Side-chain choices in a minibinder against uridine kinase

This site on uridine kinase poses a problem of mixed chemistry. Greasy side chains lie among charged ones and exposed backbone, so a binder must cover the nonpolar surface while finding partners for the polar groups it takes out of water.

The target's sequence is: MTKNNAQHIPEKPKSPDSCRPDFSPLFRQIDALLAAKAQVLVAIDGNSGAGKTALAEHLTQVYDCNVFHMDDFFLPPELKSMDRLNEPGGNVDYHRFKEEVIMGLLRHRPFQYRVYDCRRQAFTHEVAVTPKPLNIIEGVYSLQPTLIDHYDLKVFLSVGAAEQSRRILERNGPALHRRFLNEWIPLENRYFQELAIAGKCDLVFST

Our 69-residue minibinder starts as: GELTRAEADEVRRELADEFGEERVDELYDYGRDLLAKQGQPDMSYEQVAEYLKLMKRQSPEDFFAELRR

The two are predicted to dock like this:
Amino acid sequence: MTKNNAQHIPEKPKSPDSCRPDFSPLFRQIDALLAAKAQVLVAIDGNSGAGKTALAEHLTQVYDCNVFHMDDFFLPPELKSMDRLNEPGGNVDYHRFKEEVIMGLLRHRPFQYRVYDCRRQAFTHEVAVTPKPLNIIEGVYSLQPTLIDHYDLKVFLSVGAAEQSRRILERNGPALHRRFLNEWIPLENRYFQELAIAGKCDLVFST
Amino acid sequence: GELTRAEADEVRRELADEFGEERVDELYDYGRDLLAKQGQPDMSYEQVAEYLKLMKRQSPEDFFAELRR
Repeated sequence: MTKNNAQHIPEKPKSPDSCRPDFSPLFRQIDALLAAKAQVLVAIDGNSGAGKTALAEHLTQVYDCNVFHMDDFFLPPELKSMDRLNEPGGNVDYHRFKEEVIMGLLRHRPFQYRVYDCRRQAFTHEVAVTPKPLNIIEGVYSLQPTLIDHYDLKVFLSVGAAEQSRRILERNGPALHRRFLNEWIPLENRYFQELAIAGKCDLVFST
Repeated sequence: GELTRAEADEVRRELADEFGEERVDELYDYGRDLLAKQGQPDMSYEQVAEYLKLMKRQSPEDFFAELRR
């Protein structure tokens, strides 16, 4: 099975249902991994606005799974050194994600992790996690180099810049749209490009 | 890159335009405090300006919310 199977499907037939990517290759690989392993970790990285959260939510309707959101793991201000601010993907607290989530999953027992809320600039609560066969890590920066080797399956969702902009405007409104275009998307693109993230994925979908 | 004095002055002007002259000194104190907590208490004016510029650019929407605490 090649990493590009999802890209063999013809694009843009004239019916509304044909505008969505065919995720059958993803489901087949998850099914195969679940048949082979007691614990499966799947990472979904990709462009803001590409549908990562929606795909993760869909997977919770199909599988008994945990979902972890990289947006809960932004780096607190006291850890934002000059070096981290200049690092591609440096605004994610990947040491804490590894310690609290990855190591917790590897123990095969209930554990907890802390949620950092960047708007409140505080840890707001803990999330209790029980062991499940499938564990989805979703969000930009999920494939940061210290995390990537822990994943059994690596997925990239891409979206073209014009459609990305339109979706973010609809989702977040004009003020956040300007922050995304001027600041956050360039930082995310630096991460994707400098670390060749899509090229490290097993599956790539255009949405 | 290390900022020149002229570039650091421009950063200060941009911060003052966005947050007001009254808040600029508070922003610089906050930046110096964070750097000191990271083991870098002796940063120059230019270095603190560069730090604040990077912090502003990289923060999702929370860069100066710490000042409310």

Every structure and binding outcome here comes from a predictive model, and none is measured. Each trial alters the binder and is compared with the reference, the best design so far.

We begin with A65L in helix 4 and R69Y at the binder's tip. Ala65 grazes the target's Arg119 and Gln121, while Arg69 has no lasting partner. The pair performs about like the reference in silico and is dropped. Leu65 rests against both target residues, apparently to little effect, and Tyr69 remains unengaged.

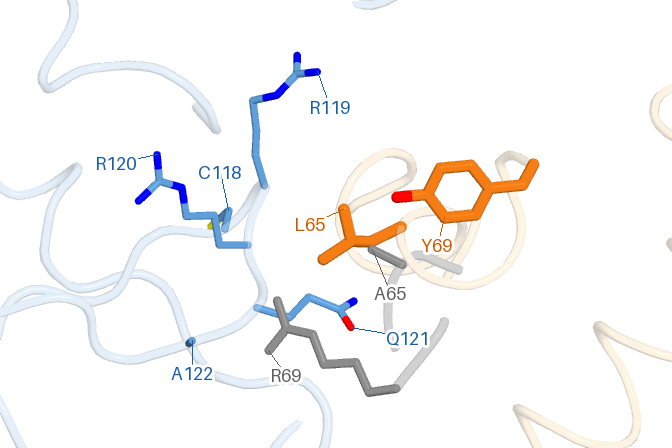
A65L and R69Y are shown with target Arg119 and Gln121, with old side chains gray, new ones orange and target residues blue. In every panel, a dashed line is a polar contact in that particular model; a bond that most other predictions lack is treated as absent in the text.

Next is Q38D, in helix 2, where Gln38 hydrogen-bonds to the target backbone at Glu78 and Lys80 and touches Ser81. The substitution is predicted to destabilize the complex severely. No reliable binding geometry emerges, plausibly because aspartate is shorter, cannot donate hydrogen bonds, and brings negative charge toward Glu78.

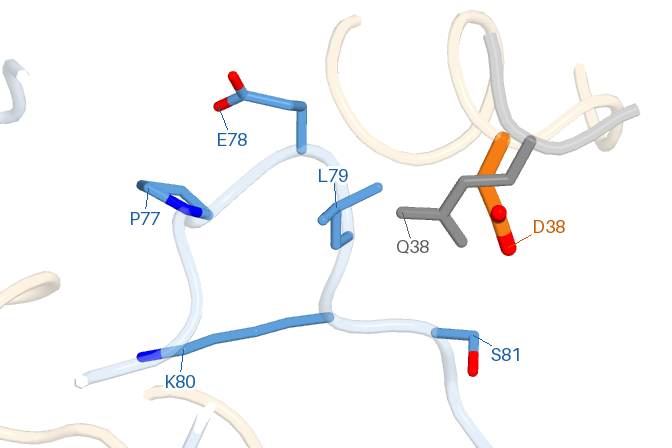
Q38D is shown with target Glu78, Lys80 and Ser81.

The third trial combines K56Y in helix 3 with E61I in helix 4. Lys56 brushes the target's Arg179 and Glu183, and Glu61 forms a salt bridge with its Arg119. This design outperforms the reference in silico and replaces it. Tyr56 lies against Arg179 and bonds to it through its own backbone, while Ile61 contacts target Cys118 and Arg119. The added packing may outweigh the lost bridge, though neither substitution can be credited alone.

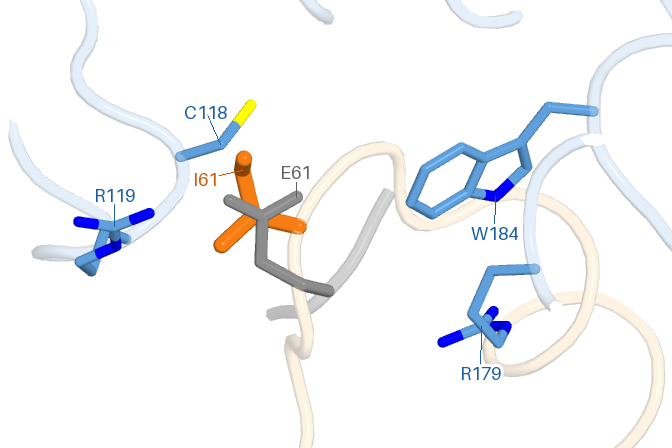
E61I is shown with target Cys118 and Arg119.

Now consider P60I, at the start of helix 4, where Pro60 nestles against target Phe74 and Cys118. The variant is expected to be a much weaker binder. Ile60 keeps only Phe74, and the binder's Gln38 loses its bond to target Lys80. Proline's ring probably fixes a backbone shape that serves the wider interface.

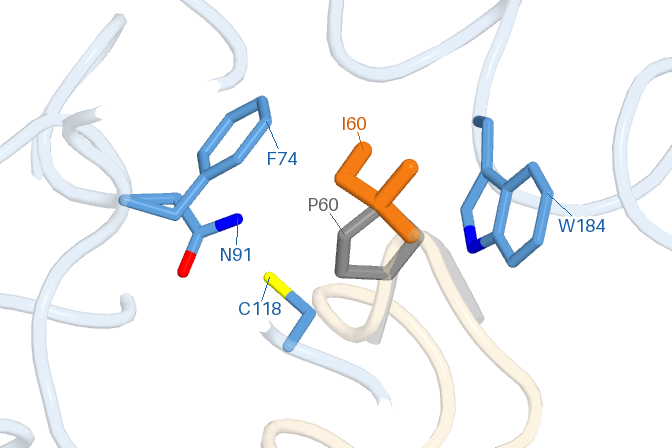
P60I is shown with target Phe74 and Cys118.

Q58F replaces a helix 3 glutamine that touches target Leu85 and Leu187 and hydrogen-bonds to the Leu85 backbone. It underperforms in silico. Phe58 retains both leucines and reaches target Asn91, but the hydrogen bond disappears, suggesting that a wholly nonpolar side chain leaves something unsatisfied here.

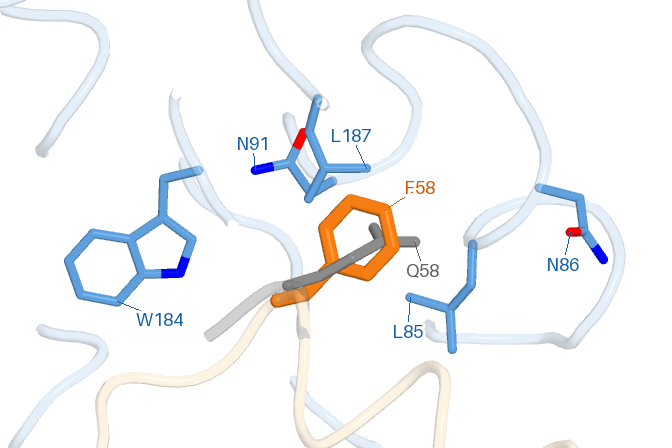
Q58F is shown with target Leu85, Asn91 and Leu187.

In the adjoining loop, S59R changes a serine whose backbone bonds to target Trp184. It is predicted to destabilize the complex. Arg59 finds plenty on the target: a hydrogen bond to Ser48, contact with Phe180 and Trp184, and a salt bridge with Glu188. However, it also approaches the target's Arg171, and repulsion or sheer bulk may cancel those gains.

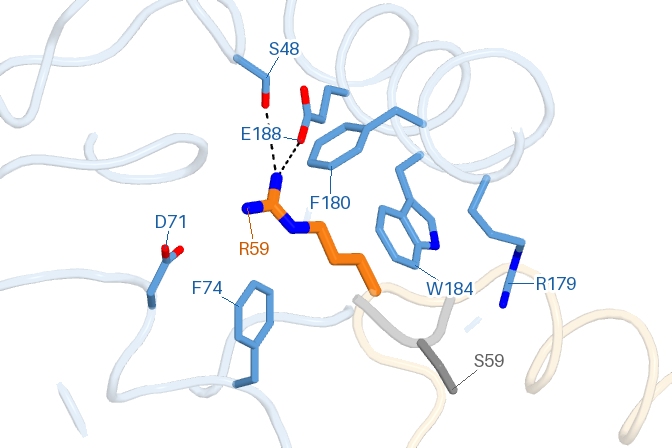
S59R is shown with target Ser48, Phe180, Trp184 and Glu188.

Back in helix 2, Y30H exchanges a tyrosine that hydrogen-bonds to target Gln121. The expected result is a weaker binder. His30 hardly reaches Gln121, so the smaller ring is probably too short to maintain the link.

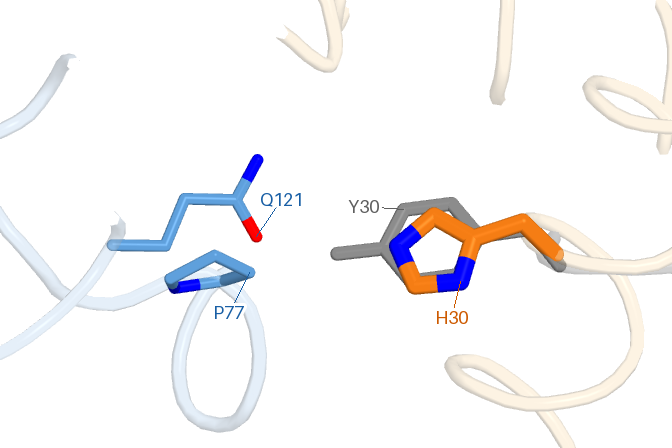
Y30H is shown with target Pro77 and Gln121.

The eighth trial pairs Q58W with F63L. Gln58 holds target Leu85 and Leu187 as before, while Phe63, in helix 4, leans on target Pro77 and Gln121. Together the substitutions are predicted to stabilize the complex, and both enter the reference. Trp58 preserves glutamine's contacts, hydrogen bond included, and adds target Gly89, Asn91 and Tyr141, whereas Leu63 has no consistent partner. Tryptophan's ring NH, which phenylalanine lacks, may matter, but we cannot separate the two substitutions.

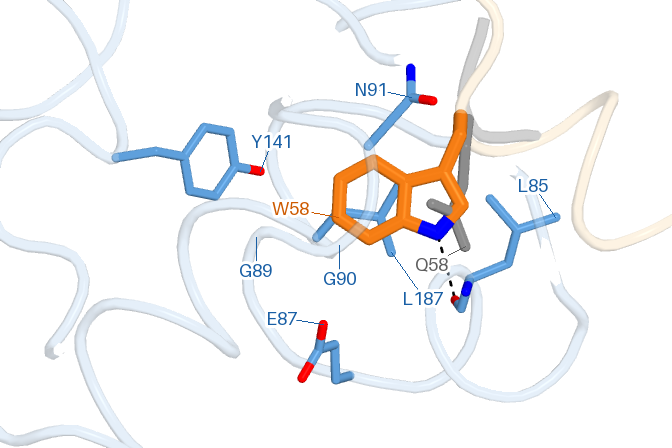
Q58W is shown with target Leu85, Gly89, Asn91, Tyr141 and Leu187.

E66Y alters a helix 4 glutamate that only skims target Gln121. It outperforms the reference in silico and is carried forward. Tyr66 makes equally faint contact, so its own interactions do not explain the gain. Elsewhere, binder Ser59 picks up a hydrogen bond to target Lys80 and binder Asp62 meets target Pro77, while binder Trp58 loses some of its reach.

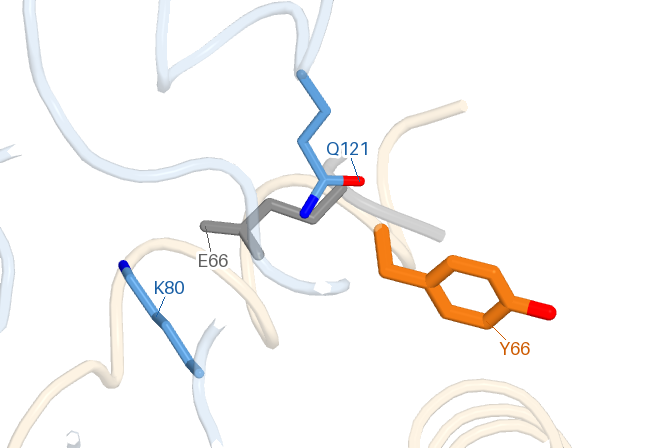
E66Y is shown with target Lys80 and Gln121.

I61L and D62Y come together in helix 4. Ile61 touches target Cys118. Asp62 sits against target Pro77, forms a salt bridge with Lys80, and bonds to Gln121 through both backbone and side chain. The pair underperforms by a wide margin in silico. Leu61 adds target Trp184, and Tyr62 spreads onto target Tyr116 and Cys118 and bonds to the Leu75 backbone. Losing the salt bridge and the side-chain bond to Gln121 may cost more than this repays, although Leu61 could share the blame.

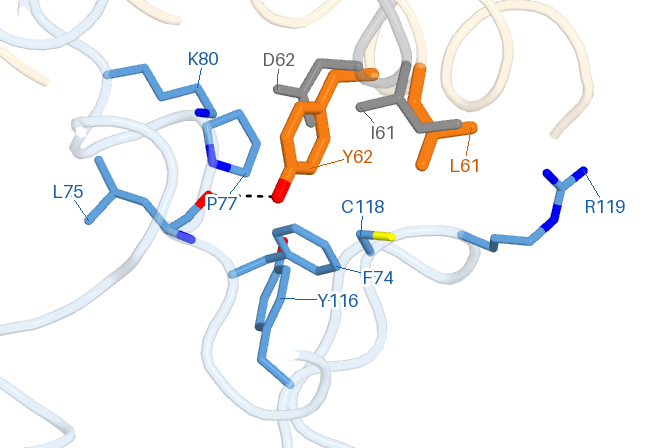
I61L and D62Y are shown with target Leu75, Pro77, Lys80, Tyr116 and Cys118.

With W58N we return to helix 3, where the reference's tryptophan now simply rests on target Leu85 and Leu187. The variant is expected to be a stronger binder and becomes the reference. Asn58 keeps both leucines, restores the bond to the Leu85 backbone, and uses its own backbone to bond to target Asn91. Well-placed polar groups seem to count for more than size here.

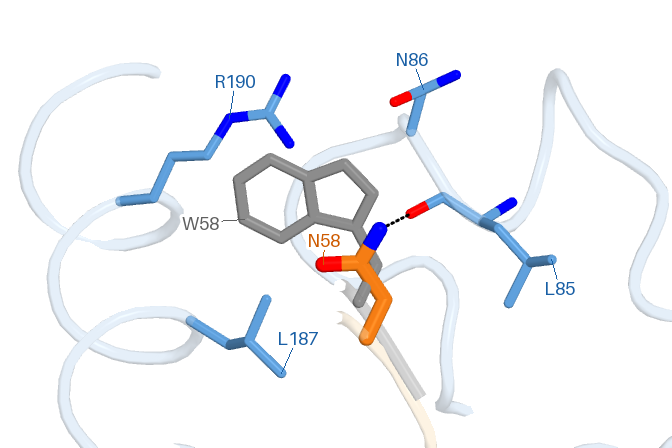
W58N is shown with target Leu85 and Leu187.

N58E then replaces that asparagine, with its leucine contacts and its bonds to target Leu85 and Asn91. Predicted stability is essentially unchanged, so Asn58 stays. Glu58 still touches Leu85 and bonds to Asn91, and a new salt bridge with target Arg190 perhaps offsets losing Leu187 and the Leu85 hydrogen bond.

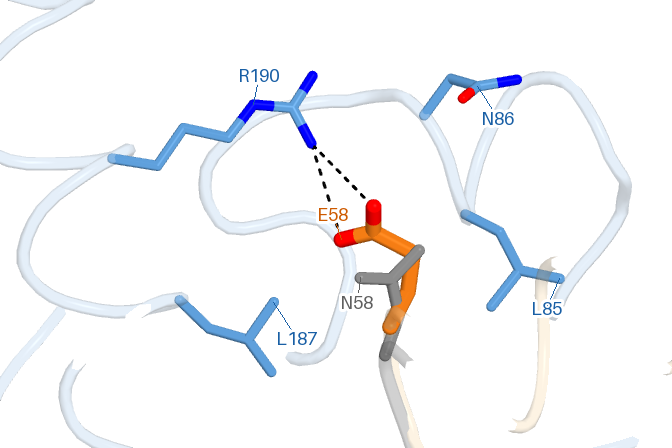
N58E is shown with target Leu85, Leu187 and Arg190.

Y66L swaps out the helix 4 tyrosine that lightly touches target Gln121. It is predicted to destabilize the complex greatly. Leu66 actually sits more firmly on Gln121, but binder Gln38, Ser59 and Asp62 lose links to target Glu78, Lys80 and Pro77, respectively. The effect may therefore be indirect, through how the binder is seated.

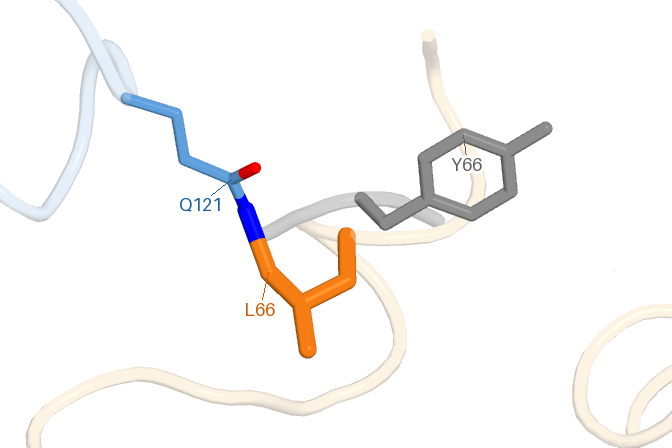
Y66L is shown with target Gln121.

In helix 3, Y51W changes a tyrosine that bonds to the target's Lys80 backbone and covers Ser81, Met82 and Leu85. It underperforms in silico. Trp51 maintains everything except the Ser81 contact, hinting that the larger ring fits this surface less well.

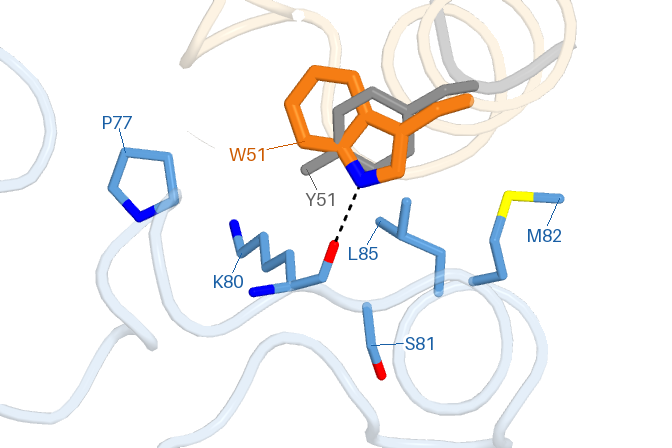
Y51W is shown with target Lys80, Ser81, Met82 and Leu85.

Y66E puts the original glutamate back in place of the tyrosine skimming target Gln121. This is expected to be a far weaker binder. Glu66 only brushes target Arg119 and Arg120, the binder shifts, and its Ser59 and Asp62 both lose their bonds to target Lys80. Again, tyrosine appears to support contacts made by other residues.

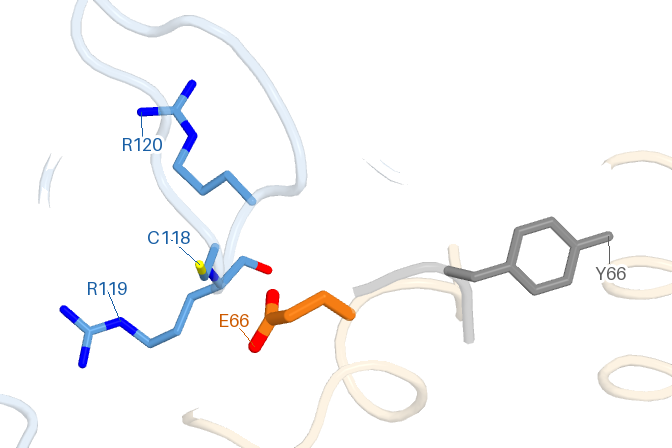
Y66E is shown with target Cys118, Arg119 and Arg120, with the old binder overlaid on the new pose.

S59E acts on the loop serine, which now hydrogen-bonds to target Lys80. It underperforms heavily in silico. Glu59 forms a salt bridge with that lysine and a backbone bond to target Arg179, but binder Leu34 and Gln38 lose interactions with target Glu78. Accommodating a longer, charged side chain probably disturbs the surrounding fit.

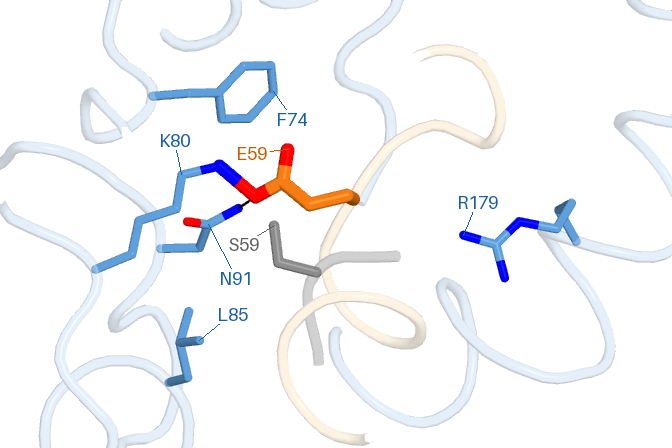
S59E is shown with target Phe74, Lys80 and Arg179.

S59D puts a shorter acid in place of the same Lys80-bonded serine. It is predicted to destabilize the complex sharply. Asp59 also bridges to the target lysine, yet binder Asn58 loses its packing against target Leu85 and its bond to Asn91. Taken with arginine and glutamate, this suggests the loop needs something small and neutral.

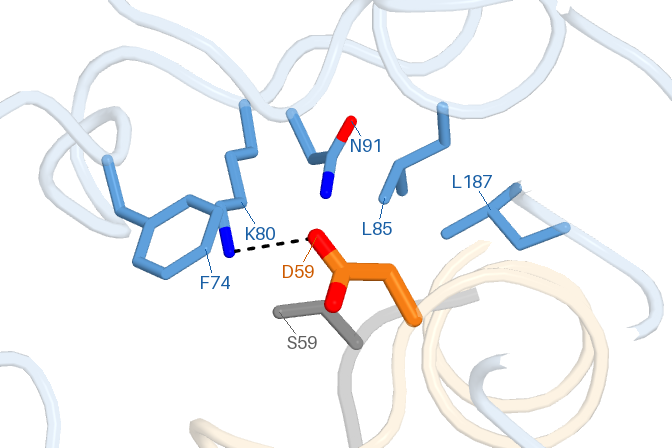
S59D is shown with target Lys80, Leu85 and Asn91.

The best design overall is thus the reference from the eleventh trial. It carries K56Y, Q58N, E61I, F63L and E66Y, far outperforms the starting design in silico, and has a confidently predicted interface.

Its sequence is: GELTRAEADEVRRELADEFGEERVDELYDYGRDLLAKQGQPDMSYEQVAEYLKLMYRNSPIDLFAYLRR

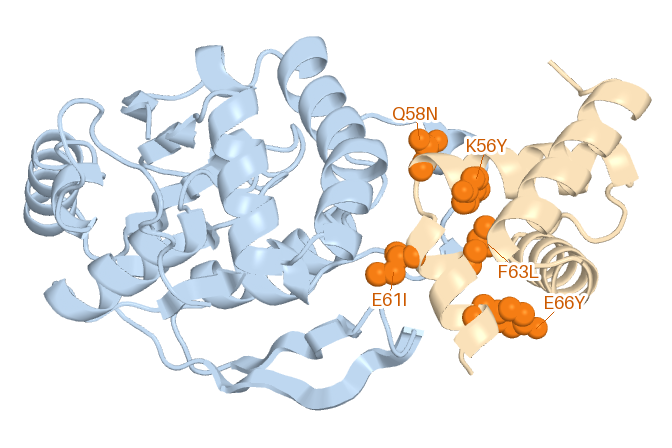
The whole final complex is shown with the target pale blue, the binder pale orange and side chains that differ from the start as orange spheres.

So what does this target want? The predictions favor hydrogen-bond donors facing its exposed backbone: binder Gln38 for target Glu78 and Lys80, and binder Tyr51 for Lys80. Nonpolar contacts surround them, with binder Leu34 on target Pro77, and binder Leu54 and Met55 on target Leu85. At binder position 58 they favor packing combined with a polar group, as in asparagine or glutamate. They also favor keeping the binder's Tyr30 within reach of target Gln121, its small Ser59 and rigid Pro60 at the turn, and probably its Asp62 paired with target Lys80.

Tyrosine is preferred at binder position 66 despite scant direct contact, while the binder's Tyr56, Ile61 and Leu63 have support only from paired substitutions. The predictions argue against aspartate at binder position 38, histidine at 30, tryptophan at 51, phenylalanine at 58, charge at 59, isoleucine at 60, and leucine or glutamate at 66. Above all, they favor preserving the polar network around the target's Lys80 over adding bulk or a salt bridge at its expense.